Reshaping a nanobody against an acidobacterial MPN domain protein

The starting design was a 116-residue nanobody set against an MPN domain-containing protein from unclassified Acidobacteriota, possibly a single domain of it. All structures and binding effects here were computed, and none was tested by experiment.

Target sequence: MLEAIAAHARRDSPQECCGLLIGSDTEVIEAVATANIAQDPRRRYEVAPAEHFAQIRRCRDERSPDGTPLRVMGVYHSHPHSDPVPSPTDLEQAFEEFLYLIAGPAEPPGAMTIRGYRLRAGAFEVVELMEASIDDR

Starting nanobody: QVQLQESGGGLVQAGGSLRLSCVASGRSISNMAMVWFRQAPGKERKFVAAILGRATEAAESVKGRFTISRDNAKNTVHLQMNSLKPEDTAVYYCHSVLIPNDEEYWGKGTQVTVSS

Predicted complex (target, then binder):
Amino acid sequence: MLEAIAAHARRDSPQECCGLLIGSDTEVIEAVATANIAQDPRRRYEVAPAEHFAQIRRCRDERSPDGTPLRVMGVYHSHPHSDPVPSPTDLEQAFEEFLYLIAGPAEPPGAMTIRGYRLRAGAFEVVELMEASIDDR
Amino acid sequence: QVQLQESGGGLVQAGGSLRLSCVASGRSISNMAMVWFRQAPGKERKFVAAILGRATEAAESVKGRFTISRDNAKNTVHLQMNSLKPEDTAVYYCHSVLIPNDEEYWGKGTQVTVSS
Repeated sequence: MLEAIAAHARRDSPQECCGLLIGSDTEVIEAVATANIAQDPRRRYEVAPAEHFAQIRRCRDERSPDGTPLRVMGVYHSHPHSDPVPSPTDLEQAFEEFLYLIAGPAEPPGAMTIRGYRLRAGAFEVVELMEASIDDR
Repeated sequence: QVQLQESGGGLVQAGGSLRLSCVASGRSISNMAMVWFRQAPGKERKFVAAILGRATEAAESVKGRFTISRDNAKNTVHLQMNSLKPEDTAVYYCHSVLIPNDEEYWGKGTQVTVSS
């Protein structure tokens, strides 16, 4: 999942990419790429409300592999030219309780790294990212 | 629970303007997708406009004439309707989806009538 986000970020650079995170409170099972409809996509991202609603509706019809309900539980986007740290604009746009993944430049040049955040009490808190193996059965 | 109350409907002449309001109670609208739908007599309910975070969308039939906005401090979403046409006549419904748990809520609707 994180590799797919990094690939999306590299492909769309120098524009910000964006997409939706599908899963539960504790686990992301899918990243869905969405078009960035911002007027200045080199500096901002916006997910179209229609794409977001489509995923909400899809999640009502689907379940995770263990039968738990799925939901849109987060958003990812990229910072093609700056660190993967939330901007003031990111803070203004954030929903409480959503997971926010930000892909940004890393070493060596051309590499991407991904950081996770949640909005709590008006500020982003760092979230440790763990990727579970699908094959661990 | 979330309750939604629409206001601002009424009778207006073609070319006129109205501003609809939808006040939410129970939860902050900052955690909601907020949508306006409308239903003309004898027809199906149709999407008008949505706001989610800072992103907005409007149906093609109202683009450039209707603007959706929100005031988080007043827990209110607005639909500014300009250049109204008789075909805009409908009951306008406020709809919300609570983020992240996806519960849906509907208002009772407010009538908008545009006379020629």

Residues are numbered sequentially along each chain, without an antibody scheme. The nanobody sat across a target helix, with its Ala33, Val35, Ala50 and Val97 gathered around target Phe53. CDR2 covered target Pro49 and reached over to Glu92 and Gln93, while CDR3 lay against target Ile56, Arg60, Phe95 and Phe98. In each round, a script made swaps in the parent sequence, the best design up to that point. Swapped residues always belong to the nanobody.

Round 1. Ala55Met + Val97Trp enlarged a CDR2 residue resting on target Pro49 and a CDR3 residue against target Phe53 and Ile56. After these swaps, the binder was predicted to bind more loosely. No reliable pose emerged. Either larger side chain may have crowded the helix.

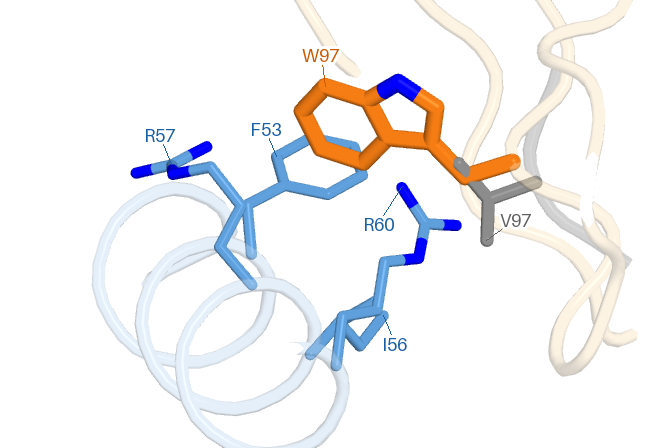
Val97Trp, laid onto the parent's pose near target Phe53, Ile56, Arg57 and Arg60, with the old side chain gray, the new one orange and target residues blue. Throughout, dashed lines are the polar contacts of just the one model drawn; the text follows the consensus of the predictions, so the two can differ.

Round 2. Ala33Thr + Val35Thr changed CDR1 residues that both touched target Phe53. Taken as a pair, they appeared to disfavor predicted binding. The model could not place the variant with confidence, perhaps because hydroxyl groups beside an aromatic ring would lose water without finding a hydrogen-bond partner.

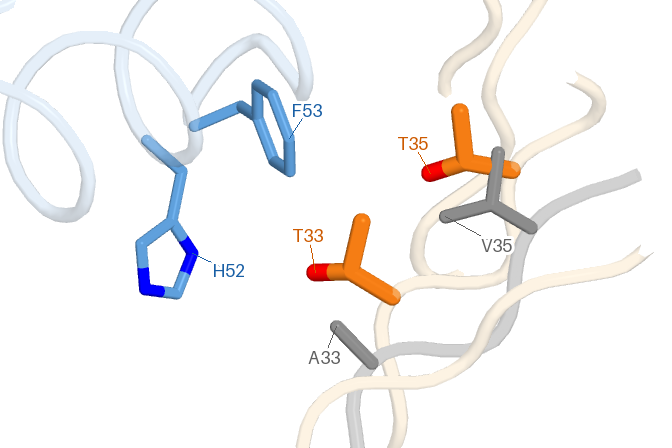
Ala33Thr + Val35Thr with target His52 and Phe53.

Round 3. Val35Glu + Pro100Tyr replaced the valine on target Phe53 and a CDR3 proline lying against target Glu97 and Phe98. In this variant, the modeled interaction was weakened. Its pose was uncertain. Burying a charge beside Phe53 would plausibly be costly, though the bulky tyrosine could also have been responsible.

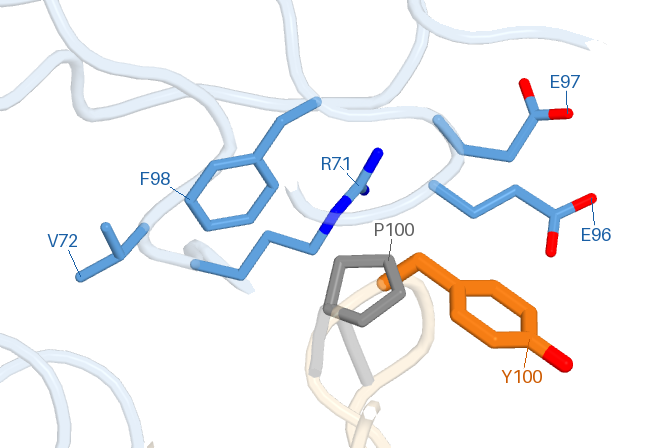
Pro100Tyr with target Arg71, Glu96, Glu97 and Phe98.

Round 4. Ile99Gly + Asp102Trp altered CDR3, where Ile99 leaned on target Phe95 and Phe98, and Asp102 met target Ile56 and made a backbone hydrogen bond with Arg60. After the swaps, the binder was expected to hold less tightly. No dependable pose was found. Glycine removed a hydrophobic side chain, and tryptophan put bulk in place of an acid near target arginines, so either might explain it.

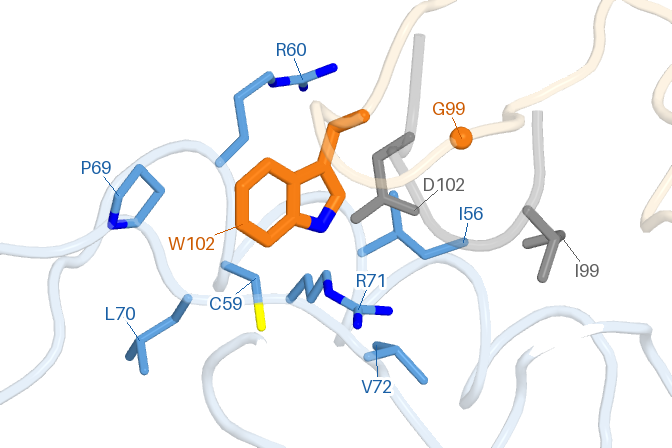
Ile99Gly + Asp102Trp with target Ile56, Arg60, Arg71 and Val72.

Round 5. Leu52Gln + Arg54Ile moved to CDR2. Leu52 nestled among target Pro49, His52 and Phe95, while Arg54 formed a salt bridge with target Glu92 and touched Gln93. Together, the swaps appeared to work against binding in the model. The placement was unresolved. The pair had made a hydrophobic contact polar and removed a complementary charge, both plausible costs.

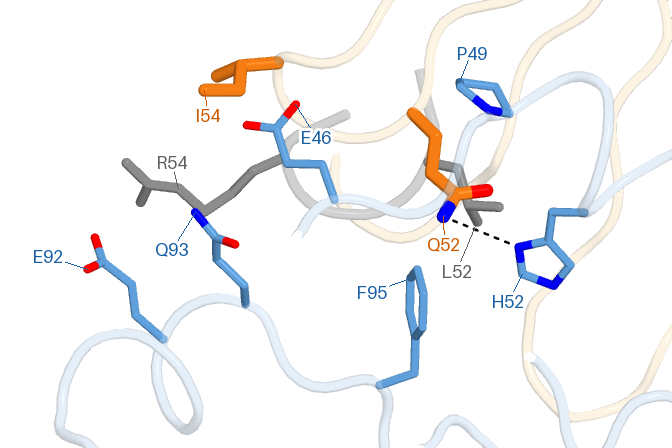
Leu52Gln + Arg54Ile with target Pro49, His52, Glu92, Gln93 and Phe95.

Round 6. Glu104Tyr replaced a CDR3 acid that lay against target Arg60 and formed a salt bridge with it. In the Glu104Tyr variant, the predicted interaction was weakened. There was no trustworthy pose to inspect, but this lone swap suggested that an aromatic ring could not stand in for the negative charge.

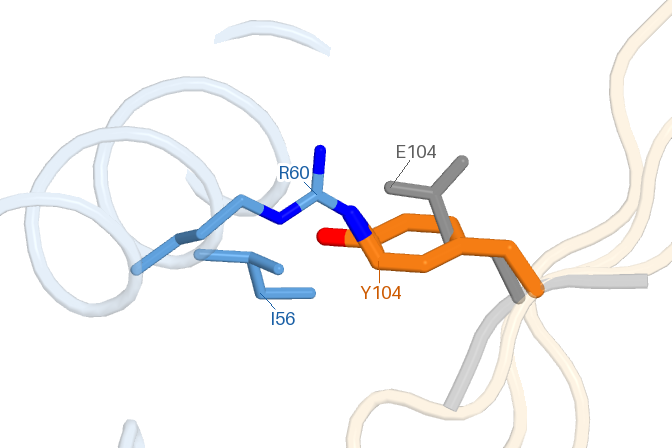
Glu104Tyr with target Ile56 and Arg60.

Round 7. Leu52Met returned to the leucine among target Pro49, His52 and Phe95. After this swap, the binder was predicted to bind about as before. Methionine kept those contacts and reached target Phe53, while nanobody Ala55 picked up target Glu46. A flexible hydrophobic chain of similar size apparently served equally well, and the parent sequence stayed.

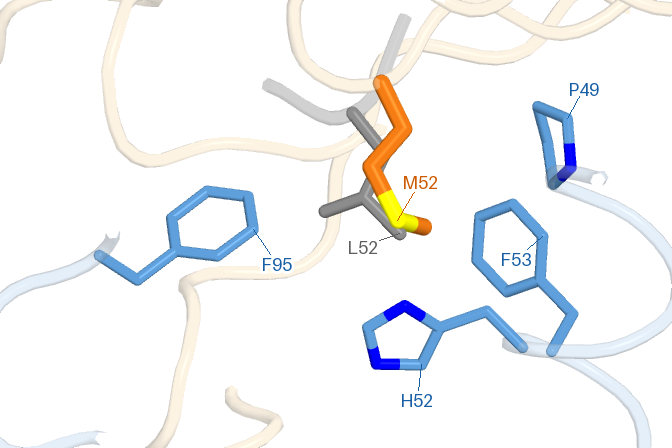
Leu52Met with target Pro49, His52, Phe53 and Phe95.

Round 8. Ile99Val + Pro100Ala trimmed the CDR3 residues lying against target Phe95, Glu97 and Phe98. Taken together, they appeared to disfavor computed binding. The variant found no convincing pose. Valine may have been too short to reach the aromatic rings, although the loss of proline could not be judged separately.

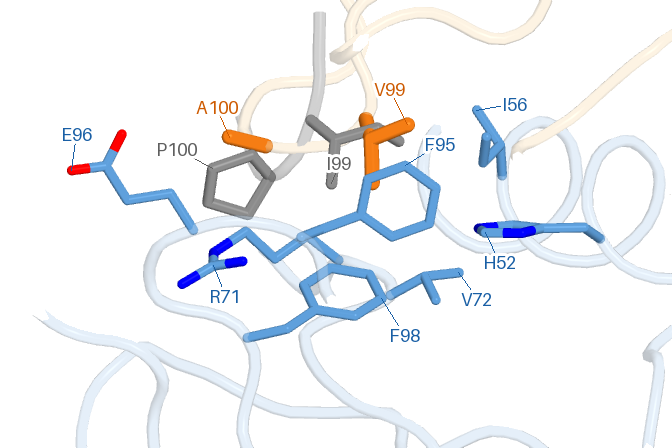
Ile99Val + Pro100Ala with target His52, Arg71, Phe95 and Phe98.

Round 9. Leu52Phe + Arg54Lys changed the leucine beside target Pro49, His52 and Phe95, and the arginine paired with target Glu92. In this variant, the modeled interaction was weakened, and its pose was uncertain. Keeping hydrophobicity and charge was not enough. The rigid ring may have fitted poorly, or lysine may have lacked arginine's reach and geometry.

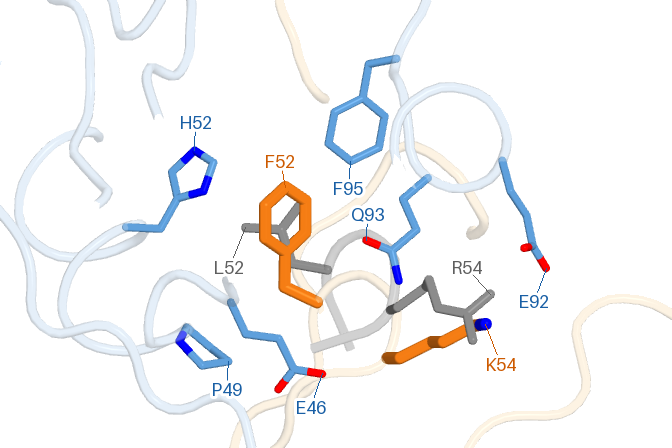
Leu52Phe + Arg54Lys with target Pro49, His52, Glu92 and Phe95.

Round 10. Ser30Asp put an acid at a CDR1 position that only grazed target Phe95. After the swap, predicted binding was about the same. Aspartate stayed equally marginal, which probably explained the indifference, although nanobody Ala55 again met target Glu46. The swap was not kept.

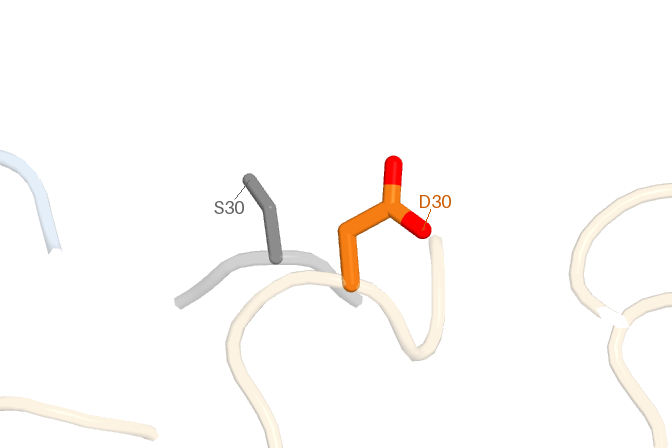
Ser30Asp, with no target residue close enough to be drawn.

Round 11. Arg54Asn + Pro100Asp replaced the partner of target Glu92 and the proline on target Glu97 and Phe98. As a pair, they appeared to hurt predicted binding. No clear pose resulted. Asparagine could not form the salt bridge, and aspartate may have been repelled by the target's nearby Glu96 and Glu97.

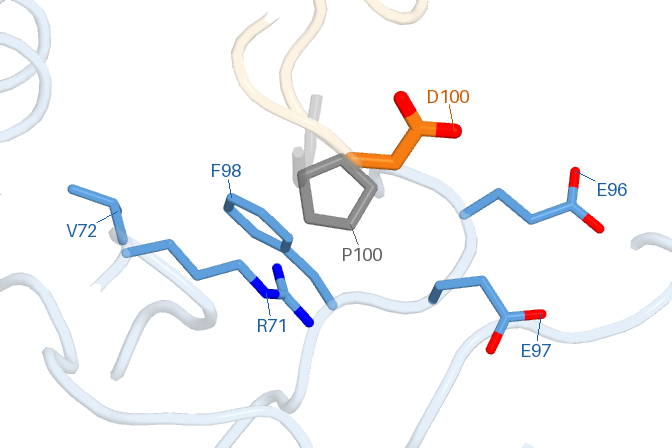
Pro100Asp with target Arg71, Glu96, Glu97 and Phe98.

Round 12. Gly53Asn added a side chain where CDR2 had merely brushed target Phe95. In the Gly53Asn variant, the predicted interaction was strengthened. Asparagine settled against target Gln93 and hydrogen-bonded to its backbone, apparently using a polar partner that glycine had left free. This became the parent sequence.

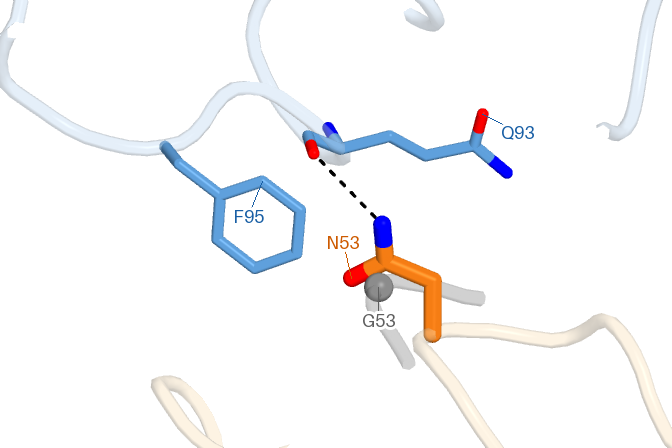
Gly53Asn with target Gln93 and Phe95.

Round 13. Asn53Ile + Glu104Asp changed that asparagine on target Gln93 and shortened the acid paired with target Arg60. After these swaps, the binder was predicted to bind more loosely. Asp104 kept the salt bridge. Ile53 touched target Gln93, Ala94 and Phe95 but made no hydrogen bond, while nanobody Leu52 lost target Phe95 and nanobody Glu57 lost target Ala48. The missing hydrogen bond seemed the likelier cause, though neither swap was isolated.

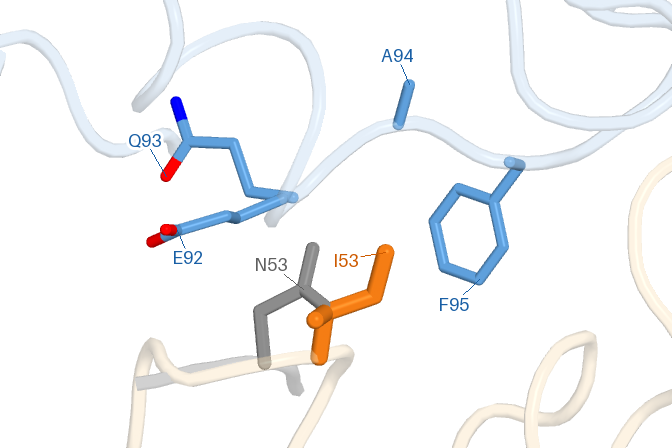
Asn53Ile with target Glu92, Gln93, Ala94 and Phe95.

Round 14. Glu57Ser shortened a CDR2 residue that lay along target Ala48, Pro49 and Ala50 and hydrogen-bonded to the Ala50 backbone. Taken on its own, it appeared to favor predicted binding. Serine gave up Ala48 but kept the rest, including the hydrogen bond. Nanobody Phe37 and His95 now met target Phe53 as Ala33 let go of it, and nanobody Val97 gained contact with target Ile56. A small, neutral side chain may have let the helix seat better. The swap joined the parent sequence.

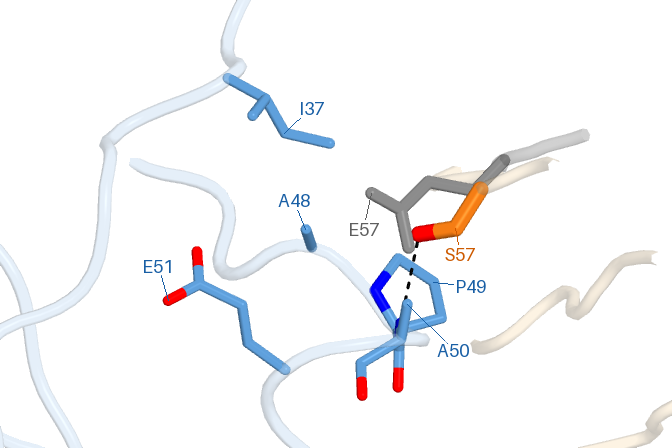
Glu57Ser with target Ala48, Pro49, Ala50 and Glu51.

Round 15. Asn31Glu changed a CDR1 residue in glancing contact with target Phe95. In this variant, the computed interaction was preserved. Glutamate made no persistent contact, presumably because it sat at the rim, and the parent sequence was unchanged.

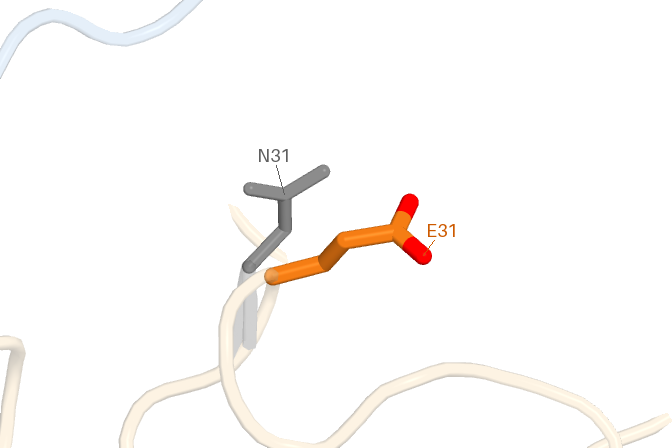
Asn31Glu, with no target residue within drawing range.

Round 16. Glu103Val removed a CDR3 acid that only skimmed target Arg60. After the swap, the binder was expected to bind much as before. Valine had no lasting target contact and was not carried forward. Unlike its neighbor Glu104, this acid seemed too loosely engaged to matter.

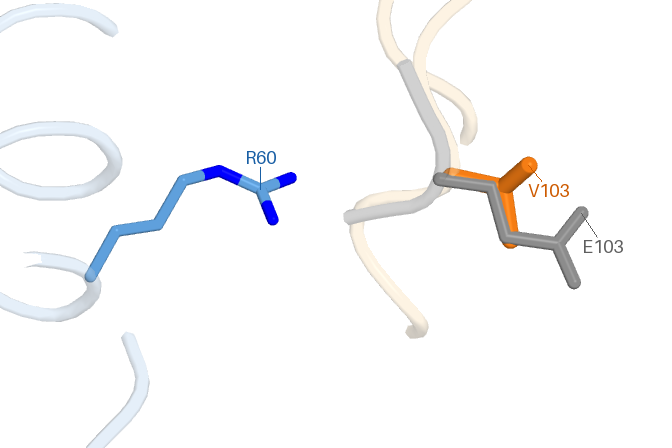
Glu103Val with target Arg60.

Round 17. Ile99Met + Pro100Ala revisited the isoleucine on target Phe95 and Phe98 and the proline on Phe98. Taken together, they appeared to favor binding in the model. Methionine kept both rings and reached target His52. Both new residues made backbone hydrogen bonds with target Arg71, and nanobody Asn53 gained target Phe95. Replacing proline frees a backbone NH and may have let the loop adjust. Round 8 had also carried Ala100, which pointed to the longer chain at 99 as important, though the parent had changed since. Both swaps were kept.

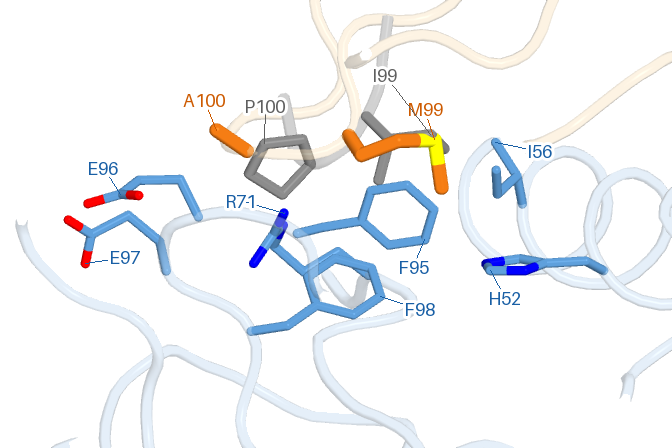
Ile99Met + Pro100Ala with target His52, Arg71, Phe95 and Phe98.

Round 18. Asn31Glu + Val97Thr combined a residue that now had no regular target contact with the valine on target Phe53. In this variant, the predicted interaction was strengthened. Glu31 just brushed target Phe95, and Thr97 rested on target Ile56 instead of Phe53. Asn31Glu alone had been neutral on the previous parent, making threonine the likelier contributor. It kept valine's compact shape, but the contacts did not explain the gain. Both swaps were retained.

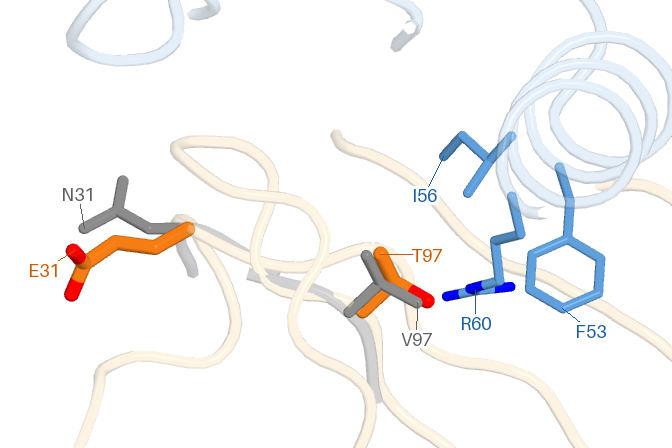
Asn31Glu + Val97Thr with target Phe53, Ile56 and Arg60.

That variant was the overall best, carrying Asn31Glu + Gly53Asn + Glu57Ser + Val97Thr + Ile99Met + Pro100Ala. It was predicted to bind far better than the start, with a confidently modeled interface.

Final nanobody: QVQLQESGGGLVQAGGSLRLSCVASGRSISEMAMVWFRQAPGKERKFVAAILNRATSAAESVKGRFTISRDNAKNTVHLQMNSLKPEDTAVYYCHSTLMANDEEYWGKGTQVTVSS

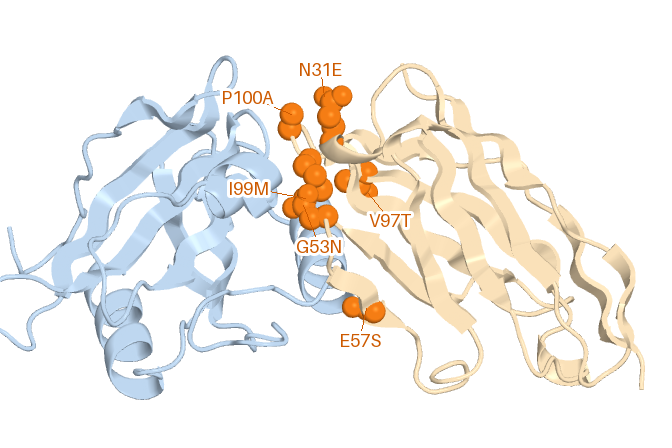
The whole final complex, with the target pale blue, the nanobody pale orange and side chains that differ from the start as orange spheres.

So what did this target want? The predictions favored a close, largely hydrophobic fit around its helix. Nanobody Val35, Phe37 and His95 surrounded target Phe53, and nanobody Phe47 covered target Ala50. They favored leucine or methionine at nanobody position 52, compact threonine at 97 against target Ile56, and long, flexible methionine at 99 against target His52, Phe95 and Phe98, paired with alanine at 100.

Around that core, the predictions favored small polar residues bonding to the target's backbone, with Asn53 at target Gln93 and Ser57 at target Ala50. They also favored matched charges: nanobody Arg54 with target Glu92, despite the like charge of target Arg44 nearby, nanobody Asp102 with target Arg71, and nanobody Glu104 with target Arg60. Nanobody positions 30, 31 and 103 mattered little when changed alone.

The clearest thing to avoid was losing the acid at nanobody position 104. With less certainty, because the swaps came in pairs, the predictions also disfavored polar residues at 35, bulky rings at 52, 97, 100 or 102, a shorter side chain at 99, and giving up the arginine at 54.